Student: The target is a rhodanese-like domain-containing protein from a Saprospiraceae bacterium.

Target sequence: MILSCKEQKTATAPDLQNAENAPAFNTDIDIPTAKNMIAQSPKIVLLDVRTPEEIALGKIGDAVEIDITSPDFNEKVAALDKSKEYIVYCAAGGRSAKAVHMMKELGFDKTYNLKAGYTGWAKAQ

Starting minibinder: GRRPAVELAYKLIRMLRRGASLKEVKEERDRFIRENPQYKELISEYLPDENLTIGPLLDFIYENSDFDRERYLRVQKQ

This is the structural model for those sequences.
Amino acid sequence: MILSCKEQKTATAPDLQNAENAPAFNTDIDIPTAKNMIAQSPKIVLLDVRTPEEIALGKIGDAVEIDITSPDFNEKVAALDKSKEYIVYCAAGGRSAKAVHMMKELGFDKTYNLKAGYTGWAKAQ
Amino acid sequence: GRRPAVELAYKLIRMLRRGASLKEVKEERDRFIRENPQYKELISEYLPDENLTIGPLLDFIYENSDFDRERYLRVQKQ
């Protein structure tokens, strides 16, 4: 493992739902893949699931902000446009992996976890 | 399991919310490693000095446990 123990295979197309597997959604993407996706698809939505204090110190572009630790997270996410593609990120990939899983359960089909998070994004700039 | 390392992360969040200095937070993490050397690699990988802030600590909790919102809210209080 070159960069992070929690790094997963990146840029993997979403797998079909598998009834026997509880959590295995392989939607992690790395920074180069995320940059290419944003460049190719200007309509892609960045979703920042960090706390307001973290976001006050900077975010990626014009990301939509929905704090996953808030009790209204599911309600706010359910109101998002499910037809769009989402790159979901937090500081270091833990919260955003959970957010992607929850979004898939809510009917979002095109969700991707920015594995390196804002920490990796900021470092790569 | 990883529960003791998750408990450390909650403790560090509480310390930060109560105004602990970075030095105090680092000393608590390092004391935990000395008392629990089996977690040295995990903590060194995920909770280096630059990750001793609320966000990365929350990510560690989410990755290594089921999130307990009531517990998180309690450590938010001063």
């Amino acid at each position: 493992m070159i960069l992070s123990c929690k790094e997963q295979k990146t840029a993997t197309a979403p797998d079909l739902q598998n009834a026997e597997n509880a959590p295995a959604f392989n939607t992690d993407i790395d920074i180069p893949t995320a940059k290419n996706m944003i460049a190719q698809s200007p309509k892609i939505v960045l979703l920042d699931v960090r706390t307001p204090e973290e976001i006050a110190l900077g975010k990626i572009g014009d990301a939509v902000e929905i704090d996953i630790t808030s009790p209204d997270f599911n309600e706010k996410v359910a109101a998002l446009d499910k037809s769009k593609e989402y790159i979901v990120y937090c500081a270091a990939g833990g919260r955003s992996a959970k957010a992607v899983h929850m979004m898939k359960e809510l009917g979002f089909d095109k969700t991707y976890n920015l594995k390196a998070g804002y920490t990796g994004w900021a470092k790569a700039q | 399991g990883r529960r003791p390392a998750v408990e450390l992360a909650y403790k560090l969040i509480r310390m930060l919310r109560r105004g602990a200095s970075l030095k105090e937070v680092k000393e608590e993490r390092d004391r935990f490693i000395r008392e629990n050397p089996q977690y040295k690699e995990l903590i060194s990988e995920y909770l280096p000095d630059e990750n001793l802030t609320i966000g990365p600590l929350l990510d560690f909790i989410y990755e290594n446990s089921d999130f307990d919102r009531e517990r998180y809210l309690r450590v938010q209080k001063q």

Tutor: All structures and binding effects here are model predictions, so experiments might show something different.

Student: The first candidate is p.Asp59Tyr. Binder Asp59 hydrogen-bonds to the backbone of target Ala92 and Arg95, salt-bridges to Arg95 and touches Gly94. My colleague expects poorer binding than at the start. Is that so?

Tutor: Yes, predicted binding is far poorer, with no reliable pose. A bulky, neutral ring probably cannot replace a compact carboxylate that both accepts backbone hydrogen bonds and pairs with arginine.

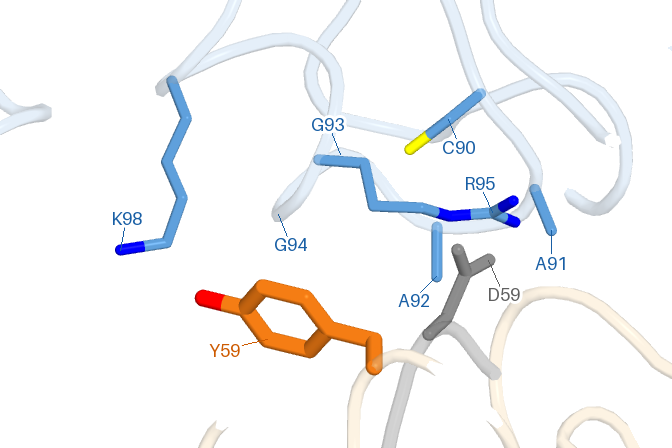
p.Asp59Tyr beside target Cys90 to Arg95 and Lys98, with the old side chain gray, the new one orange and target residues blue. Here and below, any dashes link polar atoms that lie close in one sampled model; a bond that most other predictions lack is treated as absent in the text.

Student: Binder Phe67, in a loop, rests against target Thr69. Would p.Phe67Tyr strengthen the grip?

Tutor: No, the predicted grip is much weaker, and the binder's placement becomes uncertain. The added hydroxyl may lack room or a partner, but no contacts are available to confirm that.

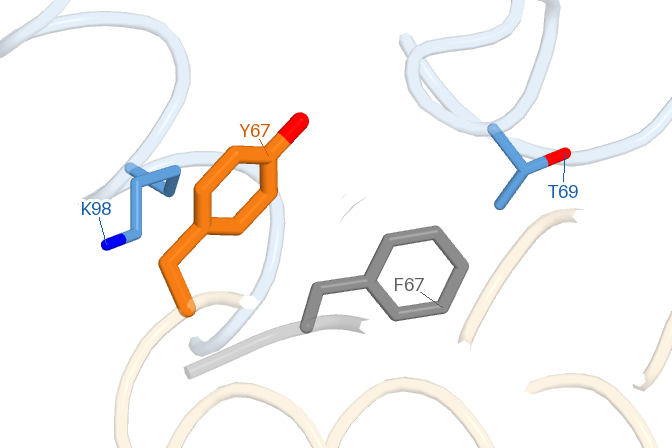
p.Phe67Tyr overlaid on the earlier design's pose, near target Thr69 and Lys98.

Student: Binder Pro56, early in helix 4, touches target Ala91. Is p.Pro56Val an improvement?

Tutor: Yes, a large predicted improvement. Val56 lies against target Ala92, and binder Asp59 gains a hydrogen bond to the backbone of target Gly93. Valine may let the helix settle more snugly against this loop. This candidate becomes the reference, the design to beat.

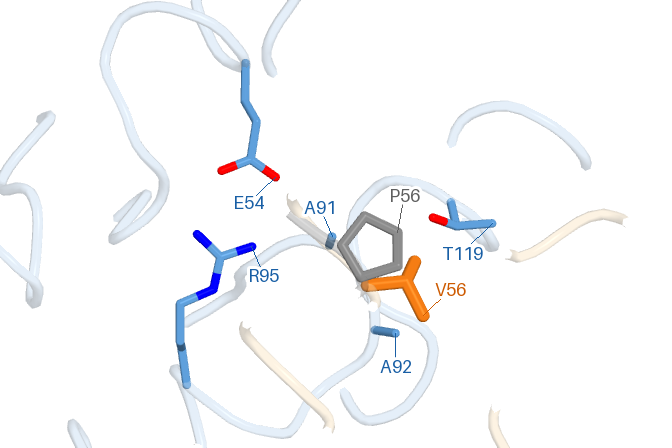
p.Pro56Val near target Ala91, Ala92 and Arg95.

Student: Binder Glu63, in helix 4, forms a salt bridge with target Lys115. How does p.Glu63Leu bind compared with the reference?

Tutor: About equally well in the model, so the reference stays. Leucine trades the bridge for contact with target Gly94, which suggests that the charge pair is dispensable.

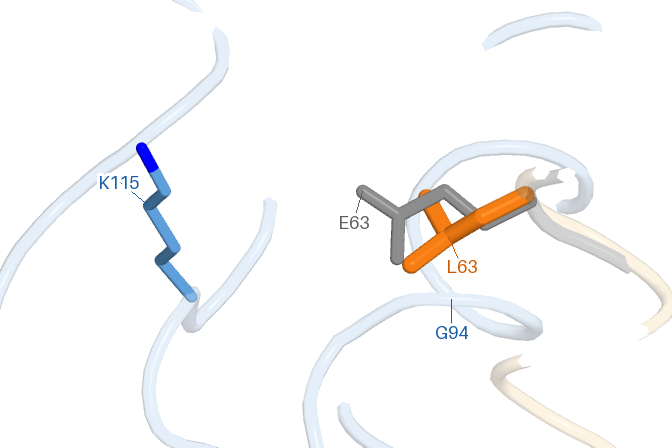
p.Glu63Leu with target Gly94 and Lys115.

Student: Binder Leu58, also in helix 4, leans on target Arg95. Does p.Leu58Lys sacrifice binding strength?

Tutor: Yes, a great deal of predicted strength is lost, and no dependable pose emerges. Leucine probably fits the hydrocarbon stretch of that arginine, whereas lysine loses the branched shape and brings a like charge.

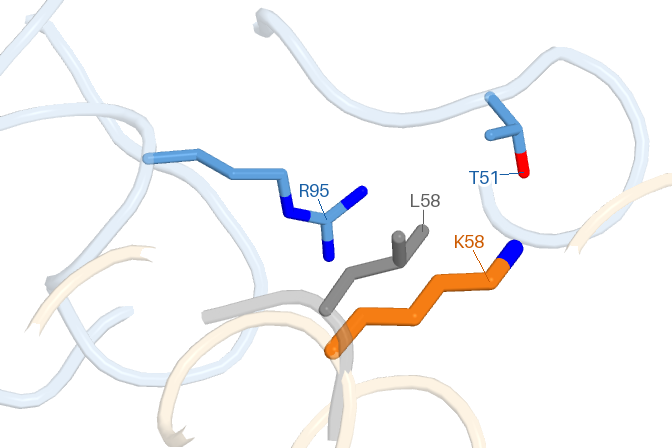
p.Leu58Lys near target Thr51 and Arg95.

Student: Binder Tyr62, in helix 4, touches target Ile68, Thr69, Arg95 and Lys98. Is p.Tyr62Phe harmful or helpful?

Tutor: Neither, by the prediction, so it is not adopted here. Phenylalanine keeps all four partners, implying that the hydroxyl matters little. Binder Leu58 also reaches target Thr69, and binder Arg69 adds contact with target Ser70 and a backbone hydrogen bond to Ile68, without net benefit.

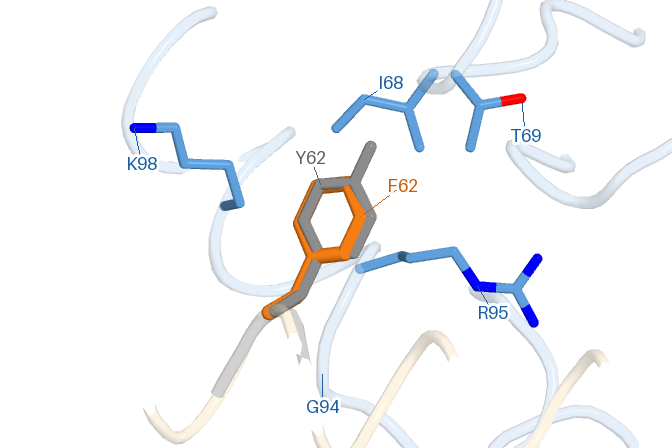
p.Tyr62Phe among target Ile68, Thr69, Arg95 and Lys98.

Student: Back to binder Glu63 and its bridge to target Lys115. Is my colleague right to expect poorer binding from p.Glu63Tyr?

Tutor: Yes, it is predicted to bind more poorly. Tyrosine only grazes target Gly94. Leucine also gives up the bridge, so the likelier problem is a ring that fits too poorly to compensate.

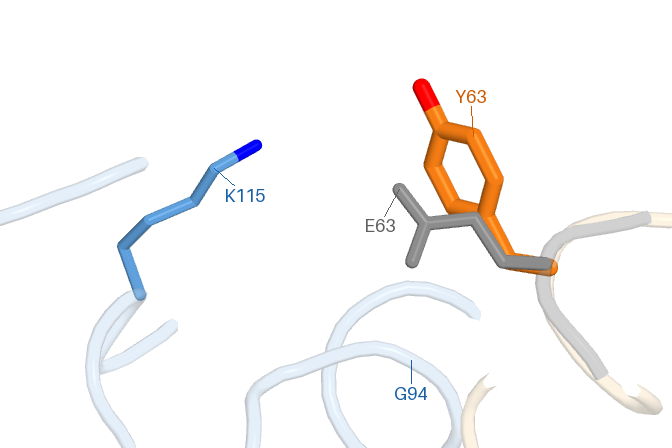
p.Glu63Tyr with target Gly94 and Lys115.

Student: Would p.Leu58Tyr, replacing the leucine against target Arg95, tighten the grip?

Tutor: No, the modelled grip weakens sharply, leaving no trustworthy pose. Aromatic rings can stack on arginine, but this spot seems to prefer leucine's size and shape to either tyrosine or lysine.

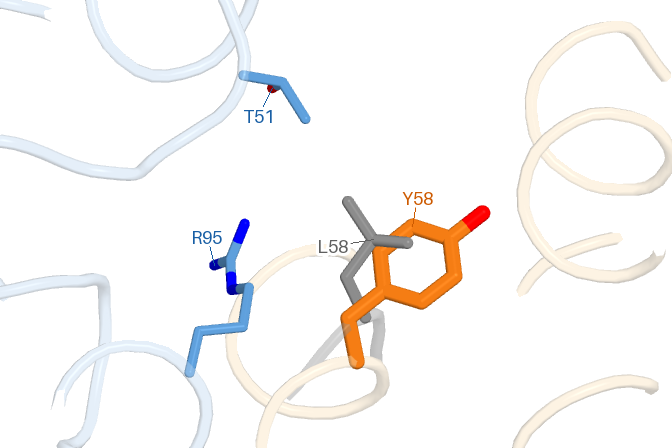
p.Leu58Tyr near target Thr51 and Arg95.

Student: Next is p.Tyr62Phe/p.Arg69Tyr/p.Gln76Leu. Tyr62 has its four partners, the binder's loop residue Arg69 hydrogen-bonds to the backbone of target Thr69, and Gln76 in helix 5 has no lasting target contact. Is this an improvement?

Tutor: Yes, a predicted improvement, and all three substitutions enter the reference. Phe62 keeps its partners, binder Tyr69 lies against target Thr69 and Pro71, and Leu76 still makes no steady contact. Binder Leu58 again reaches target Thr69. A ring against proline is plausibly favorable, but only Phe62 has been tried alone, with no gain, so no single substitution earns the credit.

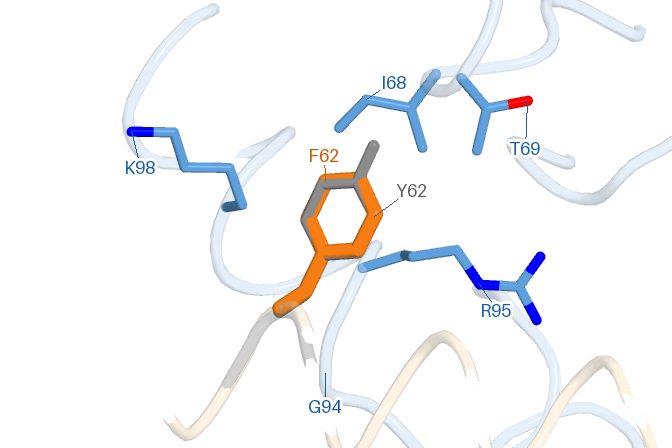
The p.Tyr62Phe substitution among target Ile68, Thr69, Arg95 and Lys98.

Student: Binder Phe62 now spans target Ile68, Thr69, Arg95 and Lys98. How does p.Phe62Met compare with the reference?

Tutor: It is predicted to bind far more weakly. Methionine touches target Gly94, Arg95 and Lys98 but misses Ile68 and Thr69. Binder Leu58 loses target Thr69, while binder Asp59 loses its hydrogen bond to target Gly93 and its packing against Arg95. A broad ring seems necessary to span both sides of the site.

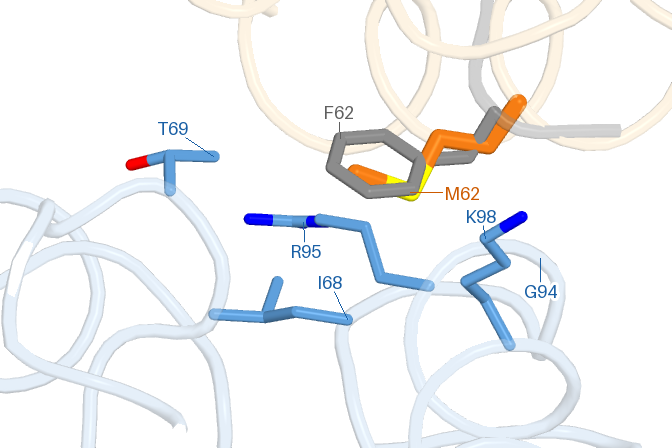
p.Phe62Met with target Ile68, Thr69, Gly94, Arg95 and Lys98.

Student: Binder Leu58 touches target Thr69 and Arg95, binder Glu63 now just brushes target Gly94, and binder Tyr72 in helix 5 meets target Thr69. Does p.Leu58Trp/p.Glu63Tyr/p.Tyr72Gln sacrifice strength?

Tutor: Yes, heavily in the prediction, and the pose is unresolved. Tyr63 and a ring at 58 have each been unfavorable before, but the blame cannot be divided, and the effect of Gln72 is unknown.

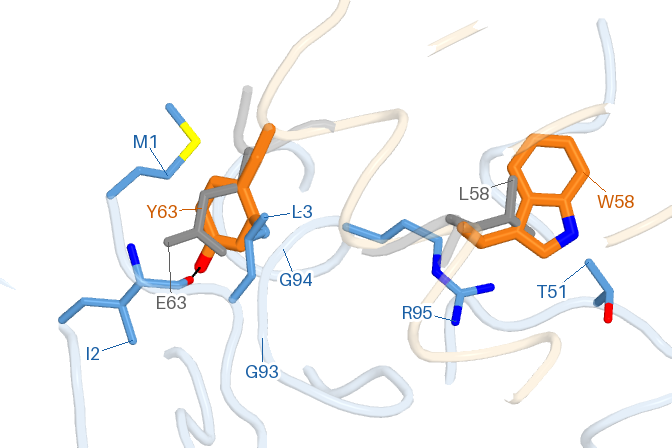
p.Leu58Trp and p.Glu63Tyr, with target residues including Thr51, Gly94 and Arg95.

Student: Binder Asp59 now hydrogen-bonds to the backbone of target Ala91, Ala92, Gly93 and Arg95, and keeps its salt bridge. Is p.Asp59Ser harmful or helpful?

Tutor: Very harmful, according to the model, which cannot place the binder convincingly. Since small serine and large tyrosine both fare badly, the loop probably needs the carboxylate itself, cradled by backbone NH groups beside a positive charge.

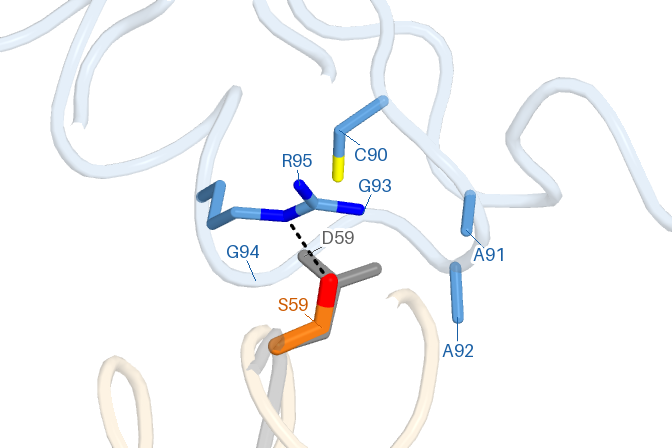
p.Asp59Ser beside target Cys90 to Arg95.

Student: Binder Gly55, in helix 4, makes a backbone hydrogen bond to target Arg95. My colleague suspects that p.Gly55Asp binds more poorly. What is your view?

Tutor: The prediction agrees, by a wide margin, and gives no settled pose. A side chain may crowd this close approach, and target Glu54 nearby could also repel an acid.

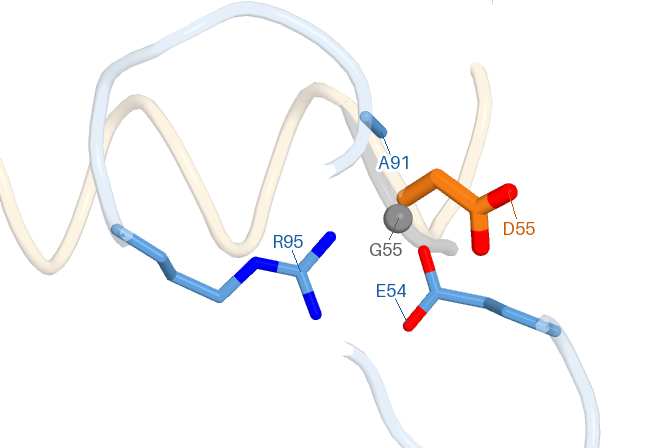
p.Gly55Asp near target Glu54, Ala91 and Arg95.

Student: Would p.Gly55Ala/p.Leu58Asn/p.Glu63Met strengthen the grip? The original residues supply that backbone bond, the contact with target Thr69 and Arg95, and a light touch on target Gly94, respectively.

Tutor: No, the computed grip is far weaker, with no credible pose. Crowding at 55 or a polar residue at 58 could be responsible, but this candidate cannot separate the three effects.

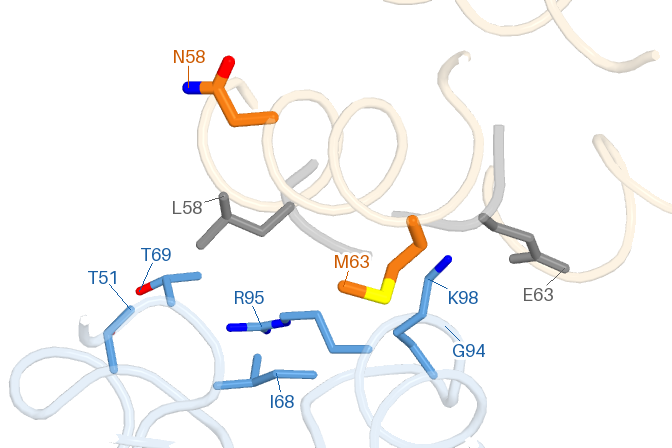
p.Leu58Asn and p.Glu63Met, with target residues including Thr69, Gly94 and Arg95.

Student: Is p.Gly55Trp, at the glycine bonded to target Arg95, an improvement?

Tutor: No, it is a large predicted step backward. Tryptophan keeps the backbone bond and touches target Thr51, Glu53 and Glu54. Binder Glu63 regains its bridge to target Lys115, but binder Leu58 loses target Thr69. The added contacts do not explain the decline; perhaps the bulk shifts the helix.

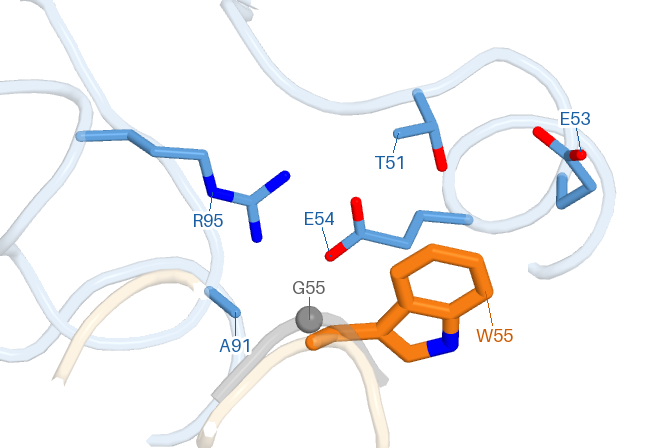
p.Gly55Trp with target Thr51, Glu53, Glu54 and Arg95.

Student: How does p.Phe62Val compare, replacing the ring that touches target Ile68, Thr69, Arg95 and Lys98?

Tutor: Its predicted binding is much weaker. Like methionine, valine reaches only target Gly94, Arg95 and Lys98. Binder Leu58 and Phe67 both lose target Thr69, though Phe67 picks up target Lys98. Again, the ring appears to support its neighbors' contacts too.

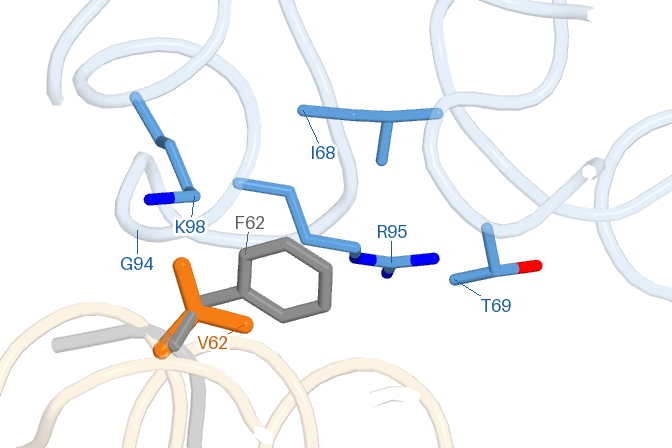
p.Phe62Val with target Ile68, Thr69, Gly94, Arg95 and Lys98.

Student: Binder Ile54, at the start of helix 4, has no persistent target contact. Does p.Ile54Pro sacrifice strength?

Tutor: No, predicted strength improves, and this becomes the reference. Proline makes no persistent contact either, so contacts do not explain the gain. It often suits a helix's first turn and might steady the binding segment.

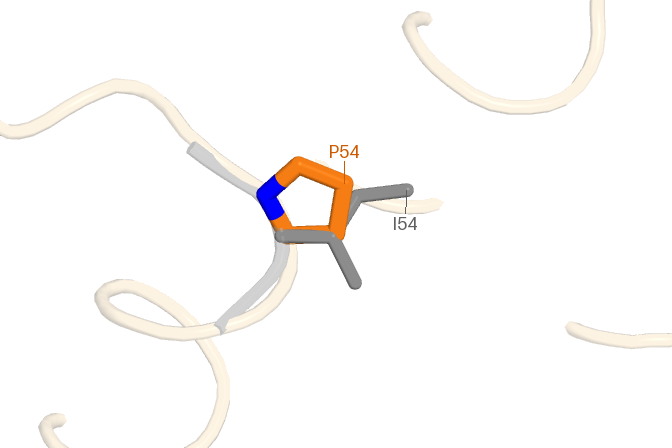
p.Ile54Pro, with no target residue close enough to be drawn.

Student: With Pro54 in place, is p.Gly55Phe harmful or helpful, given the glycine's backbone bond to target Arg95?

Tutor: Strongly harmful, the model suggests. The bond survives, phenylalanine touches target Glu53 and Glu54, and binder Arg17 gains a salt bridge to target Glu53. As with tryptophan, extra contacts bring no benefit, consistent with a position that tolerates side chains poorly.

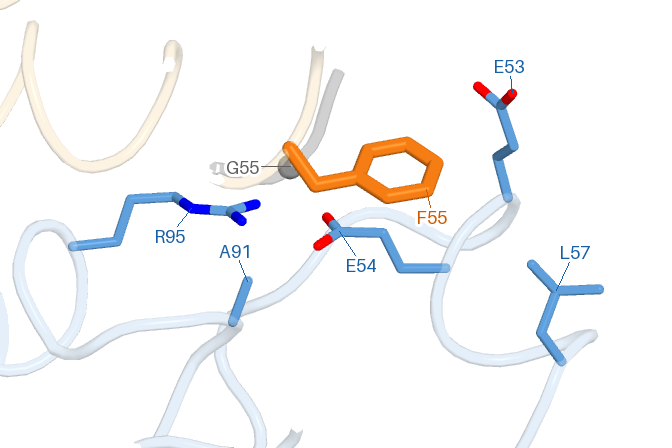
p.Gly55Phe near target Glu53, Glu54, Leu57 and Arg95.

Student: Which design is best overall?

Tutor: The one carrying p.Ile54Pro/p.Pro56Val/p.Tyr62Phe/p.Arg69Tyr/p.Gln76Leu. It is predicted to bind far better than the start, with a confidently modelled interface.

Final sequence: GRRPAVELAYKLIRMLRRGASLKEVKEERDRFIRENPQYKELISEYLPDENLTPGVLLDFIFENSDFDYERYLRVLKQ

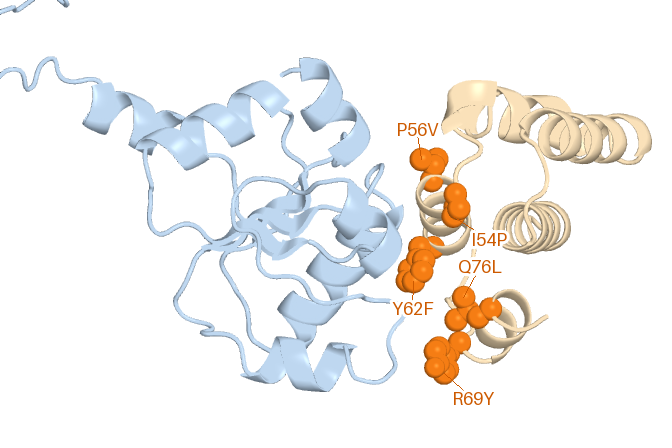
The final complex, with the target pale blue, the binder pale orange and side chains that differ from the start as orange spheres.

Student: What does this target want from a binder?

Tutor: The predictions favor a helix set closely against the target's Ala91 to Arg95 segment. On the binder, they favor aspartate at 59 for the backbone hydrogen bonds and the salt bridge to target Arg95, with glycine at 55, valine at 56 and leucine at 58. Position 62 needs an aromatic ring, phenylalanine or tyrosine, linking target Ile68 and Thr69 to Arg95 and Lys98.

Binder Phe67, Tyr69 and Tyr72 cover the target's Thr69 and Pro71 patch, although the separate value of the two tyrosines is untested. Proline is favored at 54 despite making no steady contact, and 63 accepts glutamate or leucine.

The predictions argue against side chains at 55, lysine or large rings at 58, losing the carboxylate at 59 or the ring at 62, and tyrosine at 63 or 67.